Binder design against a DUF2249 domain-containing protein from Oceanospirillales

Target sequence: MAAIELDLSELEPPQPWEQVVEQLPRLNQGDWLQLWHHRDPIPLWGLLDRLQLQYRCLARETLSPALAATLGNPPSRARYWVLVWNPADPVVAEQCLALLSR

Starting minibinder: QIIIEENYDVVVLKGRGRGRFDRALFASMLKALAKYLRGRGATIRATLEREEEDGEPVIRIRMEVTMPESVREEVIDQTEYFIEVVLFAQ

Predicted structure:
Amino acid sequence: MAAIELDLSELEPPQPWEQVVEQLPRLNQGDWLQLWHHRDPIPLWGLLDRLQLQYRCLARETLSPALAATLGNPPSRARYWVLVWNPADPVVAEQCLALLSR
Amino acid sequence: QIIIEENYDVVVLKGRGRGRFDRALFASMLKALAKYLRGRGATIRATLEREEEDGEPVIRIRMEVTMPESVREEVIDQTEYFIEVVLFAQ
């Protein structure tokens, strides 16, 4: 059970999409995704909805001080932080919701 | 009320036979875009047609987006990004 951390903030399409898709099978294995992204990746929400995954996308400037301290310094080009998890895994879901509550 | 200029895009998605185009995925991605656009006071109308080009099956997607001038740059940017990802994912 571990966070899969991806910095997508300097990548050009289709690389951000490819990297996320590559990691999605691990969400059935007790892991979850944390992404730094340079834009709101609207098409990704459609994919995640179809796969019945849950997610939150937070603008960098809206991160609480507690959460920001936990995440560390964002990449310089990152404008969004994204959390993705499998709601069918209650242990992971509890961990992700606790992280978002910070 | 509706201003539709320079925002018309015709996206032609070519598939190898009939099984390559994931219609359900496209519908879900389009739903996400429509939700985003609605939050900006914009709307989208999309049509999908099956066509043949040089004996190969082609899926033509026409997207018509209407938006207030105040969000034009943002909406066009997201729509173009959406198209780019759809073309790759299919």

All structures and effects described here are unverified predictions from a structural model, not measurements.

Changing the binder's phenylalanine 82 to asparagine seemed highly unfavorable to predicted binding. Phe82, in the second helix, had rested against the target's Pro43, and without it no reliable complex was modelled. A proline ring offers a nonpolar surface, which a small polar amide probably covered poorly.

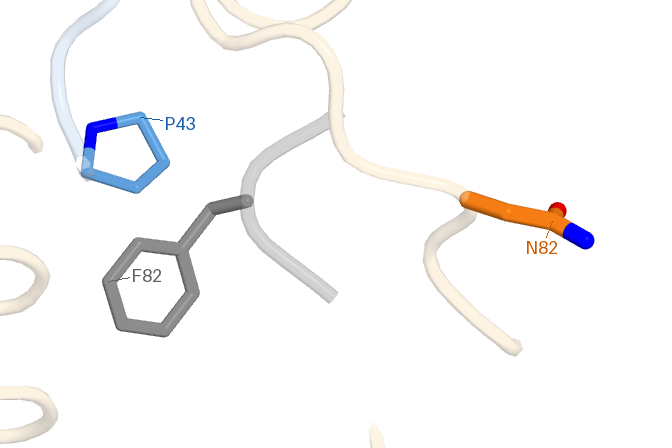
Phenylalanine 82 to asparagine, overlaid on the earlier pose near target Pro43, with the old side chain gray, the new one orange and target residues blue. Here and below, any dashes link polar atoms that lie close in one sampled model; some don't hold up in repeat predictions, and the text doesn't count them.

Versus the starting design, phenylalanine 88 to glycine was predicted to bind better. Late in the second helix, Phe88 had lain against the target's Pro14, Trp17 and Glu18, whereas glycine only grazed Pro14 and Glu18. However, the binder's Leu25 now reached Trp17 and its Ser28 reached Arg50, so removing the ring may have let the first helix settle closer. This became the best design so far.

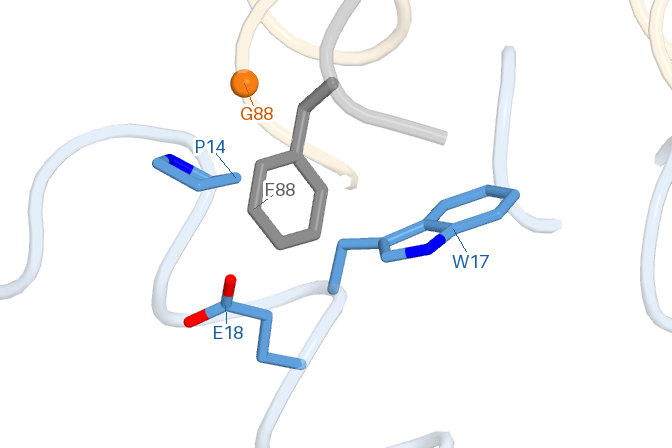
Phenylalanine 88 to glycine, with target Pro14, Trp17 and Glu18.

Following methionine 29 to tyrosine, alanine 32 to leucine, glutamine 78 to arginine and glutamate 84 to tyrosine, predicted binding was far worse than for the best design so far. No dependable pose emerged. Met29 had fitted against the target's Trp17, Pro43 and Gly46, Ala32 against Trp45 and Glu84 against Pro13, while Gln78 had hydrogen-bonded to the Asp40 backbone. Every replacement was larger, so crowding was plausible, though none could be singled out.

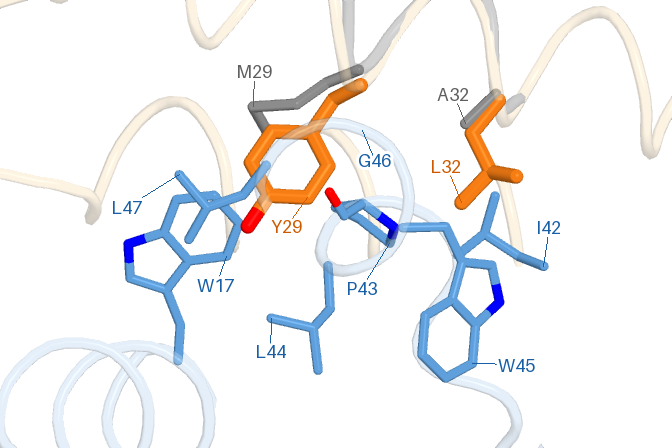
Methionine 29 to tyrosine and alanine 32 to leucine, overlaid on the earlier pose near target Trp17, Pro43, Trp45 and Gly46.

Serine 28 to glutamine, alanine 32 to serine, leucine 33 to methionine and valine 85 to leucine together appeared very damaging to predicted binding. Gln28 lost serine's hydrogen bond to the target's Gly46 backbone. Ser32 made one there instead, but left Trp45 for Pro43. Met33 added Pro43 to its Ile42 contact, and Leu85 added Pro14 to Trp17 and Pro43. Meanwhile the binder's Leu25, Met29 and Ala89 slipped off Arg50, Gly46 and Trp17, respectively, suggesting that the new contacts came at the expense of the overall fit.

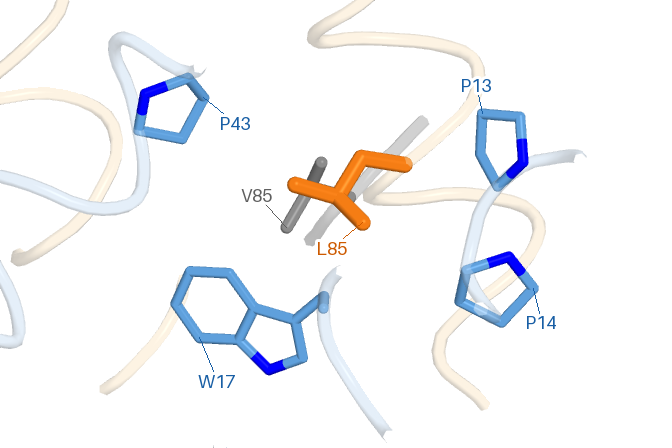
Valine 85 to leucine, with target Pro13, Pro14, Trp17 and Pro43.

Against the best design so far, arginine 45 to glutamate was expected to bind about equally well. This position, on the binder's second strand, had no lasting contact with the target in either form, which probably explained why reversing its charge mattered so little. The substitution was not kept.

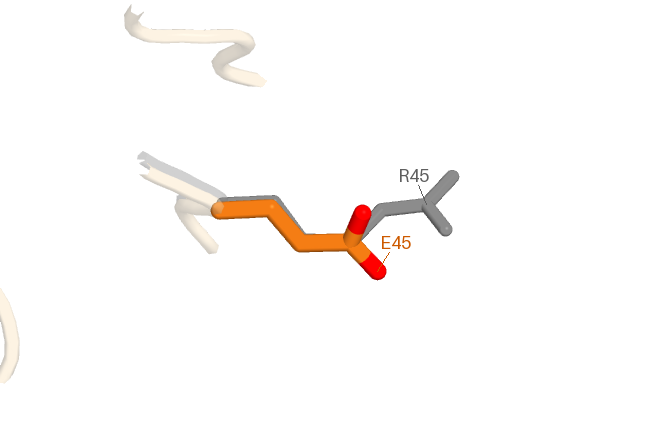
Arginine 45 to glutamate, with no target residue close enough to draw.

After alanine 24 to tryptophan, tyrosine 36 to isoleucine, tyrosine 81 to glutamine and valine 85 to tyrosine, modelled binding fell sharply. The variant could not be placed with confidence. Ala24 had only brushed the target's Arg50, but Tyr36 had covered Ile42, Tyr81 had spanned Pro13, Arg39 and Pro43, and Val85 had sat against Trp17 and Pro43. Removing rings from established contacts while adding them where small residues had been may have spoiled the match in shape.

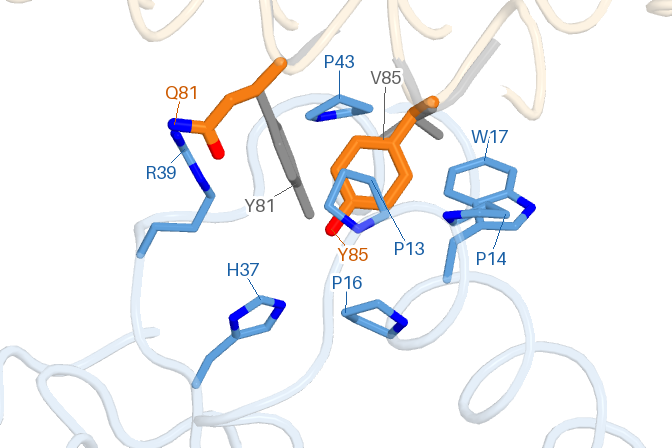
Valine 85 to tyrosine and tyrosine 81 to glutamine, overlaid on the earlier pose near target Pro13, Trp17, Arg39 and Pro43.

Leucine 25 to serine, leucine 33 to proline, glutamine 78 to serine and glycine 88 to aspartate seemed, as a set, strongly unfavorable to predicted binding. No credible complex formed. Serine was likely too short to replace Leu25 against the target's Trp17, Leu47 and Arg50, or Gln78 at the Asp40 backbone. Proline could have disrupted the first helix beside the target's Ile42, and Asp88 might have been repelled by its Glu18.

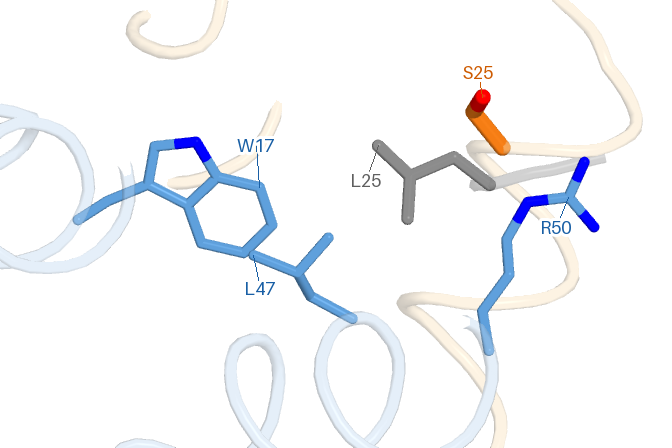
Leucine 25 to serine, overlaid on the earlier pose near target Trp17, Leu47 and Arg50.

Compared with the best design so far, leucine 25 to methionine was predicted to bind about as well. Methionine still met the target's Leu47 and Arg50 but no longer Trp17, and the binder's Ser28 stopped packing against Gly46. A hydrophobic chain of similar size apparently sufficed at this first-helix position, but leucine was retained.

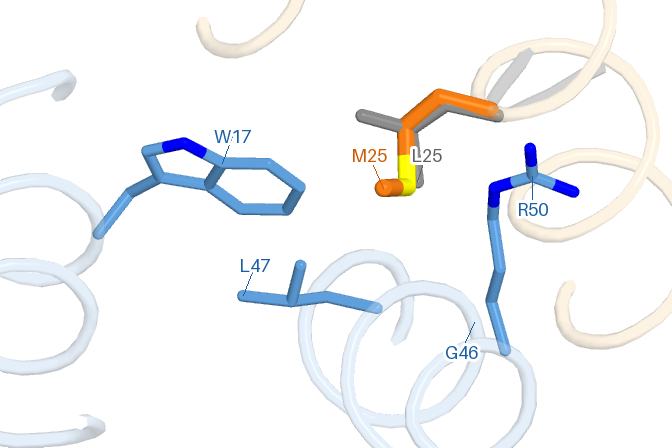
Leucine 25 to methionine, with target Trp17, Gly46, Leu47 and Arg50.

Following aspartate 22 to asparagine, methionine 29 to tyrosine, phenylalanine 82 to threonine and glutamate 84 to lysine, the target was expected to be bound much more weakly. Neutralizing loop residue 22 removed its salt bridge to the target's Arg50. Tyr29 stayed on Trp17 and Pro43 and hydrogen-bonded to Trp17, but left Gly46. Thr82 and Lys84 kept the contacts with Pro43 and Pro13, respectively, and the binder's Gln78 gained Ile42. With Leu25 parted from Leu47 and Arg50, and Ser28's hydrogen bond to Gly46 gone, the first helix seemed to have lost its seating.

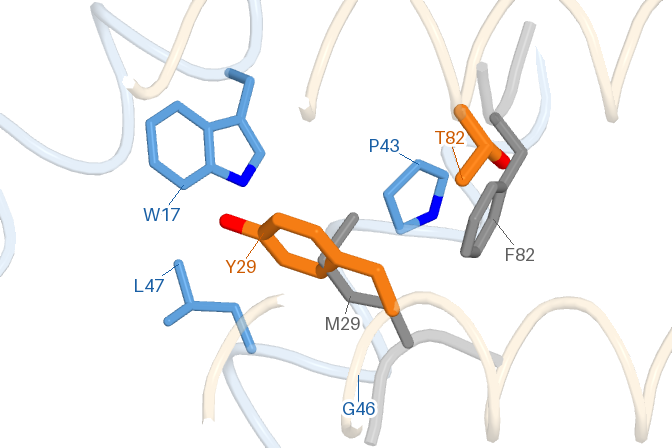
Methionine 29 to tyrosine and phenylalanine 82 to threonine, with target Trp17, Pro43, Gly46 and Leu47.

Glutamine 78 to phenylalanine, tyrosine 81 to phenylalanine, valine 85 to asparagine and alanine 89 to arginine jointly looked very harmful to predicted binding. The pose became uncertain. Phe78 had no way to repeat glutamine's hydrogen bond to the target's Asp40, while Asn85 and Arg89 put polar groups where nonpolar ones had touched Trp17. These seemed likelier causes than the loss of Tyr81's hydroxyl, though none was tested alone.

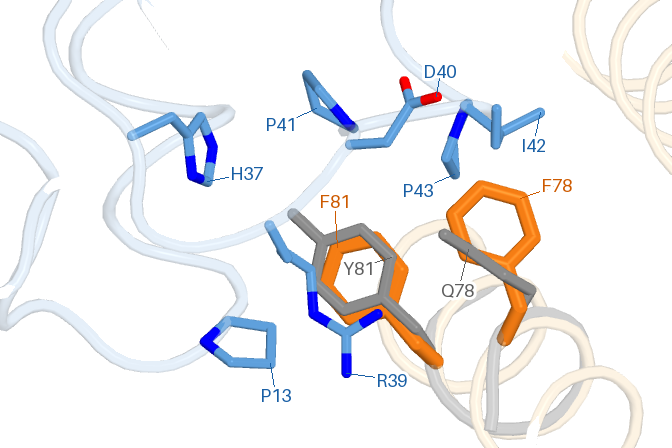
Tyrosine 81 and glutamine 78 each to phenylalanine, overlaid on the earlier pose near target Pro13, Arg39, Asp40 and Pro43.

Versus the best design so far, a variant with alanine 24 to glutamate, aspartate 77 to asparagine, tyrosine 81 to phenylalanine and phenylalanine 82 to proline was predicted to bind far worse. It had no trustworthy pose. Asn77 lacked the charge for aspartate's salt bridge to the target's Arg39, and Pro82 could have bent the second helix where it met Pro43. Any effect of Glu24 near the target's Arg50, or of Phe81, was obscured.

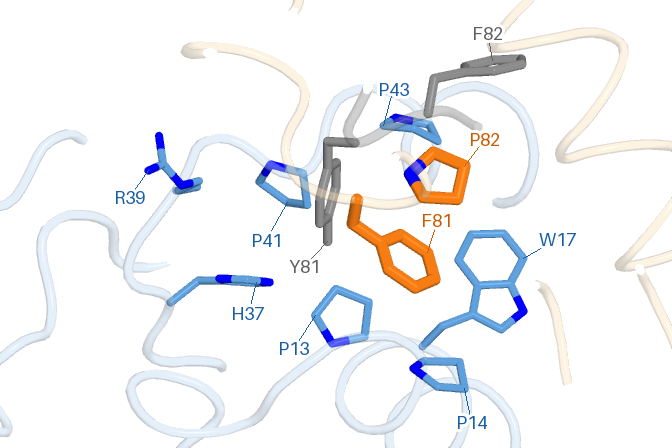
Tyrosine 81 to phenylalanine and phenylalanine 82 to proline, with target Pro13, Arg39, Pro41 and Pro43.

With phenylalanine 82 to leucine, the target was expected to be bound about as well as by the best design so far. Leucine preserved the contact with the target's Pro43. The binder's Gln78 picked up Ile42, while Met29, Val85 and Ala89 lost Gly46, Pro43 and Trp17, respectively. Set beside the asparagine result, this suggested that position 82 needed hydrophobic bulk but not necessarily a ring. Phenylalanine stayed.

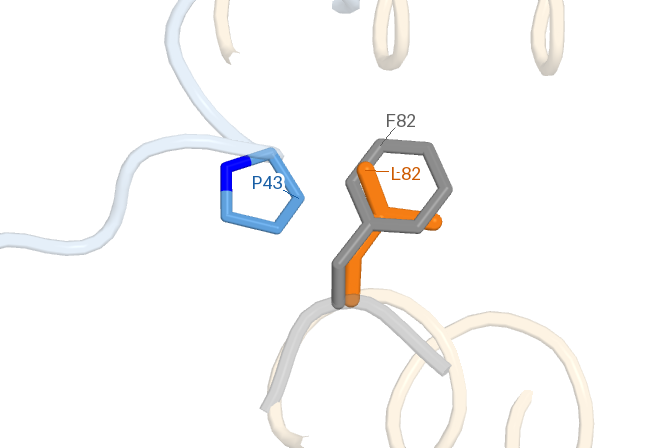
Phenylalanine 82 to leucine, with target Pro43.

Alanine 32 to histidine, tyrosine 36 to phenylalanine, glutamine 78 to asparagine and glutamate 84 to lysine together seemed favorable to predicted binding. His32 kept the contact with the target's Trp45 and added a hydrogen bond to Asp49, a natural pairing for a ring that can both pack and donate a hydrogen bond. Asn78 bonded to Arg39 instead of the Asp40 backbone. Phe36 remained on Ile42 and Lys84 on Pro13, while the binder's Leu33 eased away from Ile42. The new polar contacts may have helped, but no substitution was isolated. All four joined Gly88 in the best design so far.

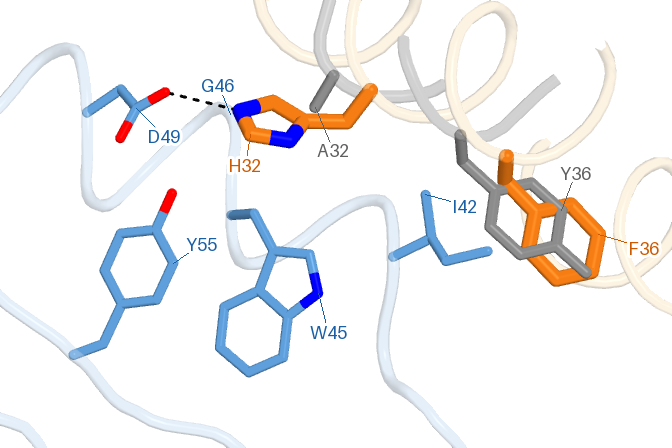
Alanine 32 to histidine and tyrosine 36 to phenylalanine, with target Ile42, Trp45, Asp49 and Tyr55.

Relative to that design, tyrosine 81 to glutamate was predicted to bind worse. Tyrosine had lain across the target's Pro13, Arg39 and Pro43. Glutamate kept Pro13 and formed a salt bridge with Arg39, but gave up Pro43, and the binder's Asn78 lost its hydrogen bond to Arg39. The ion pair apparently did not repay the cost of putting a charge among the prolines.

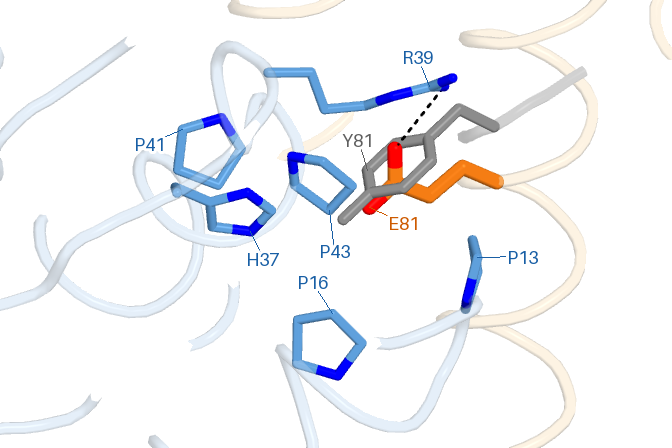
Tyrosine 81 to glutamate, with target Pro13, Arg39, Pro41 and Pro43.

Following valine 85 to lysine, predicted binding was far below that of the best design so far. Valine had touched the target's Trp17 and Pro43, and lysine held only Pro43. The binder's Leu25 also lost Trp17, and both Tyr81 and Lys84 lost Pro13. A long, charged chain probably could not be accommodated in this nonpolar spot without displacing its neighbors.

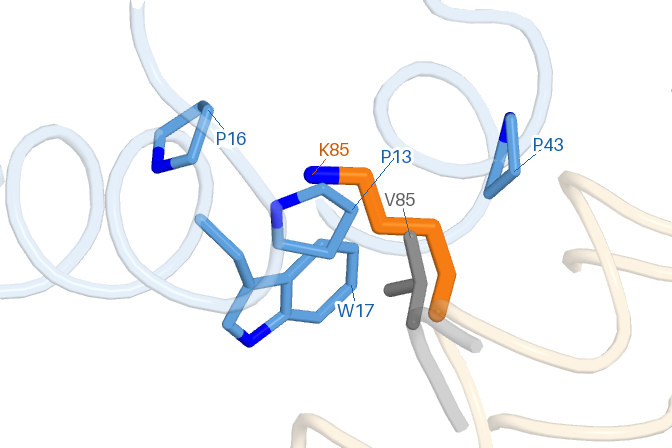
Valine 85 to lysine, with target Pro13, Pro16, Trp17 and Pro43.

Alanine 24 to glycine, leucine 33 to histidine, tyrosine 81 to isoleucine and lysine 84 to arginine seemed, in combination, inconsequential for predicted binding. Positions 24 and 33 still only skimmed the target's Arg50 and Ile42, respectively, and Arg84 stayed on Pro13. Ile81 kept Pro13 and Arg39 but not Pro43. The binder's Met29 left Gly46, and Asp77 and Asn78 lost their polar links to Arg39. The contacts did not explain why these losses cost so little, though the contrast with glutamate hinted that nonpolar character mattered at position 81. The variant was not adopted.

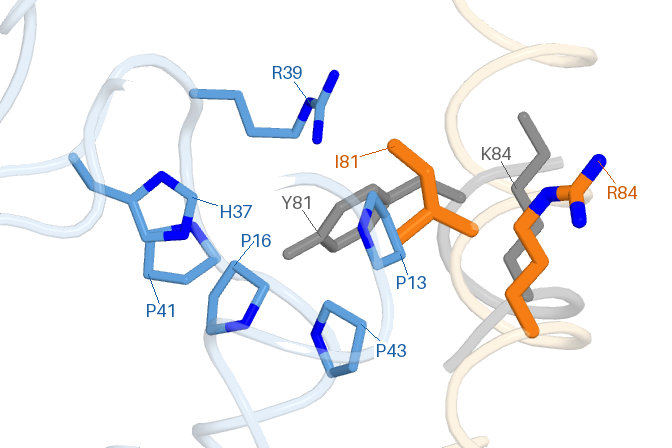
Tyrosine 81 to isoleucine and lysine 84 to arginine, with target Pro13, Arg39, Pro41 and Pro43.

Against the best design so far, alanine 24 to threonine, leucine 25 to lysine, histidine 32 to asparagine and phenylalanine 82 to leucine were together expected to bind much worse. No convincing pose was found. Leu82 had been tolerated alone and position 24 was peripheral, so suspicion fell on the other substitutions. Lys25 brought a positive charge to the target's Trp17, Leu47 and Arg50, and Asn32 removed the ring that had engaged Trp45 and Asp49.

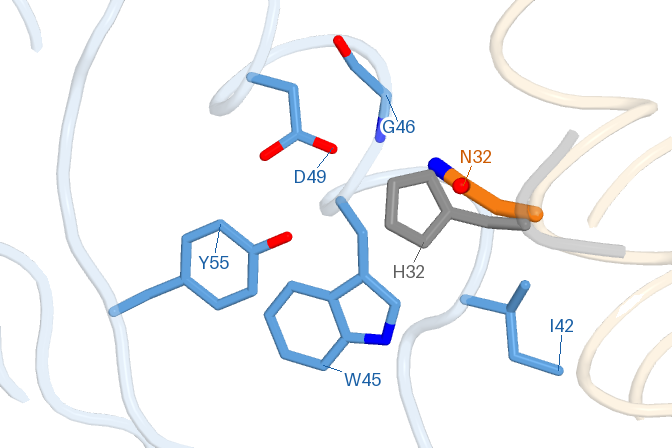
Histidine 32 to asparagine, with target Ile42, Trp45, Asp49 and Tyr55.

The best design overall carried His32, Phe36, Asn78, Lys84 and Gly88. It was predicted to bind better than the starting design, with a confidently modelled interface.

Final sequence: QIIIEENYDVVVLKGRGRGRFDRALFASMLKHLAKFLRGRGATIRATLEREEEDGEPVIRIRMEVTMPESVREEVIDNTEYFIKVVLGAQ

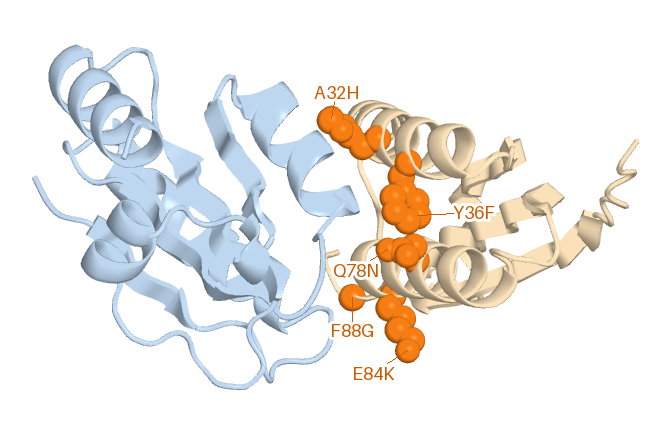
The final complex, with the target pale blue, the binder pale orange and side chains that differ from the start as orange spheres.

The predictions favored two binder helices laid over the target's largely nonpolar surface around Trp17 and Pro43. On the first helix, position 25 suited leucine or methionine against Leu47 and Arg50. Ser28 hydrogen-bonded to the Gly46 backbone, Met29 spanned Trp17, Pro43 and Gly46, His32 met Trp45 and Asp49, and an aromatic ring at 36 covered Ile42. Support for these last four rested on their contacts and on grouped substitutions.

On the second helix, the predictions favored a nonpolar or aromatic side chain at 81 by Pro13 and Arg39, phenylalanine or leucine at 82 on Pro43, valine at 85 against Trp17 and Pro43, and glycine over phenylalanine at 88. Asp77 and Asn78 paired with the target's Arg39, although those links did not appear essential, and position 84 reached Pro13 with either charge. The clearest things to avoid were asparagine at 82, lysine at 85 and glutamate at 81. Helical prolines and tyrosine at 29 also warranted caution, having appeared only in combinations predicted to bind far worse.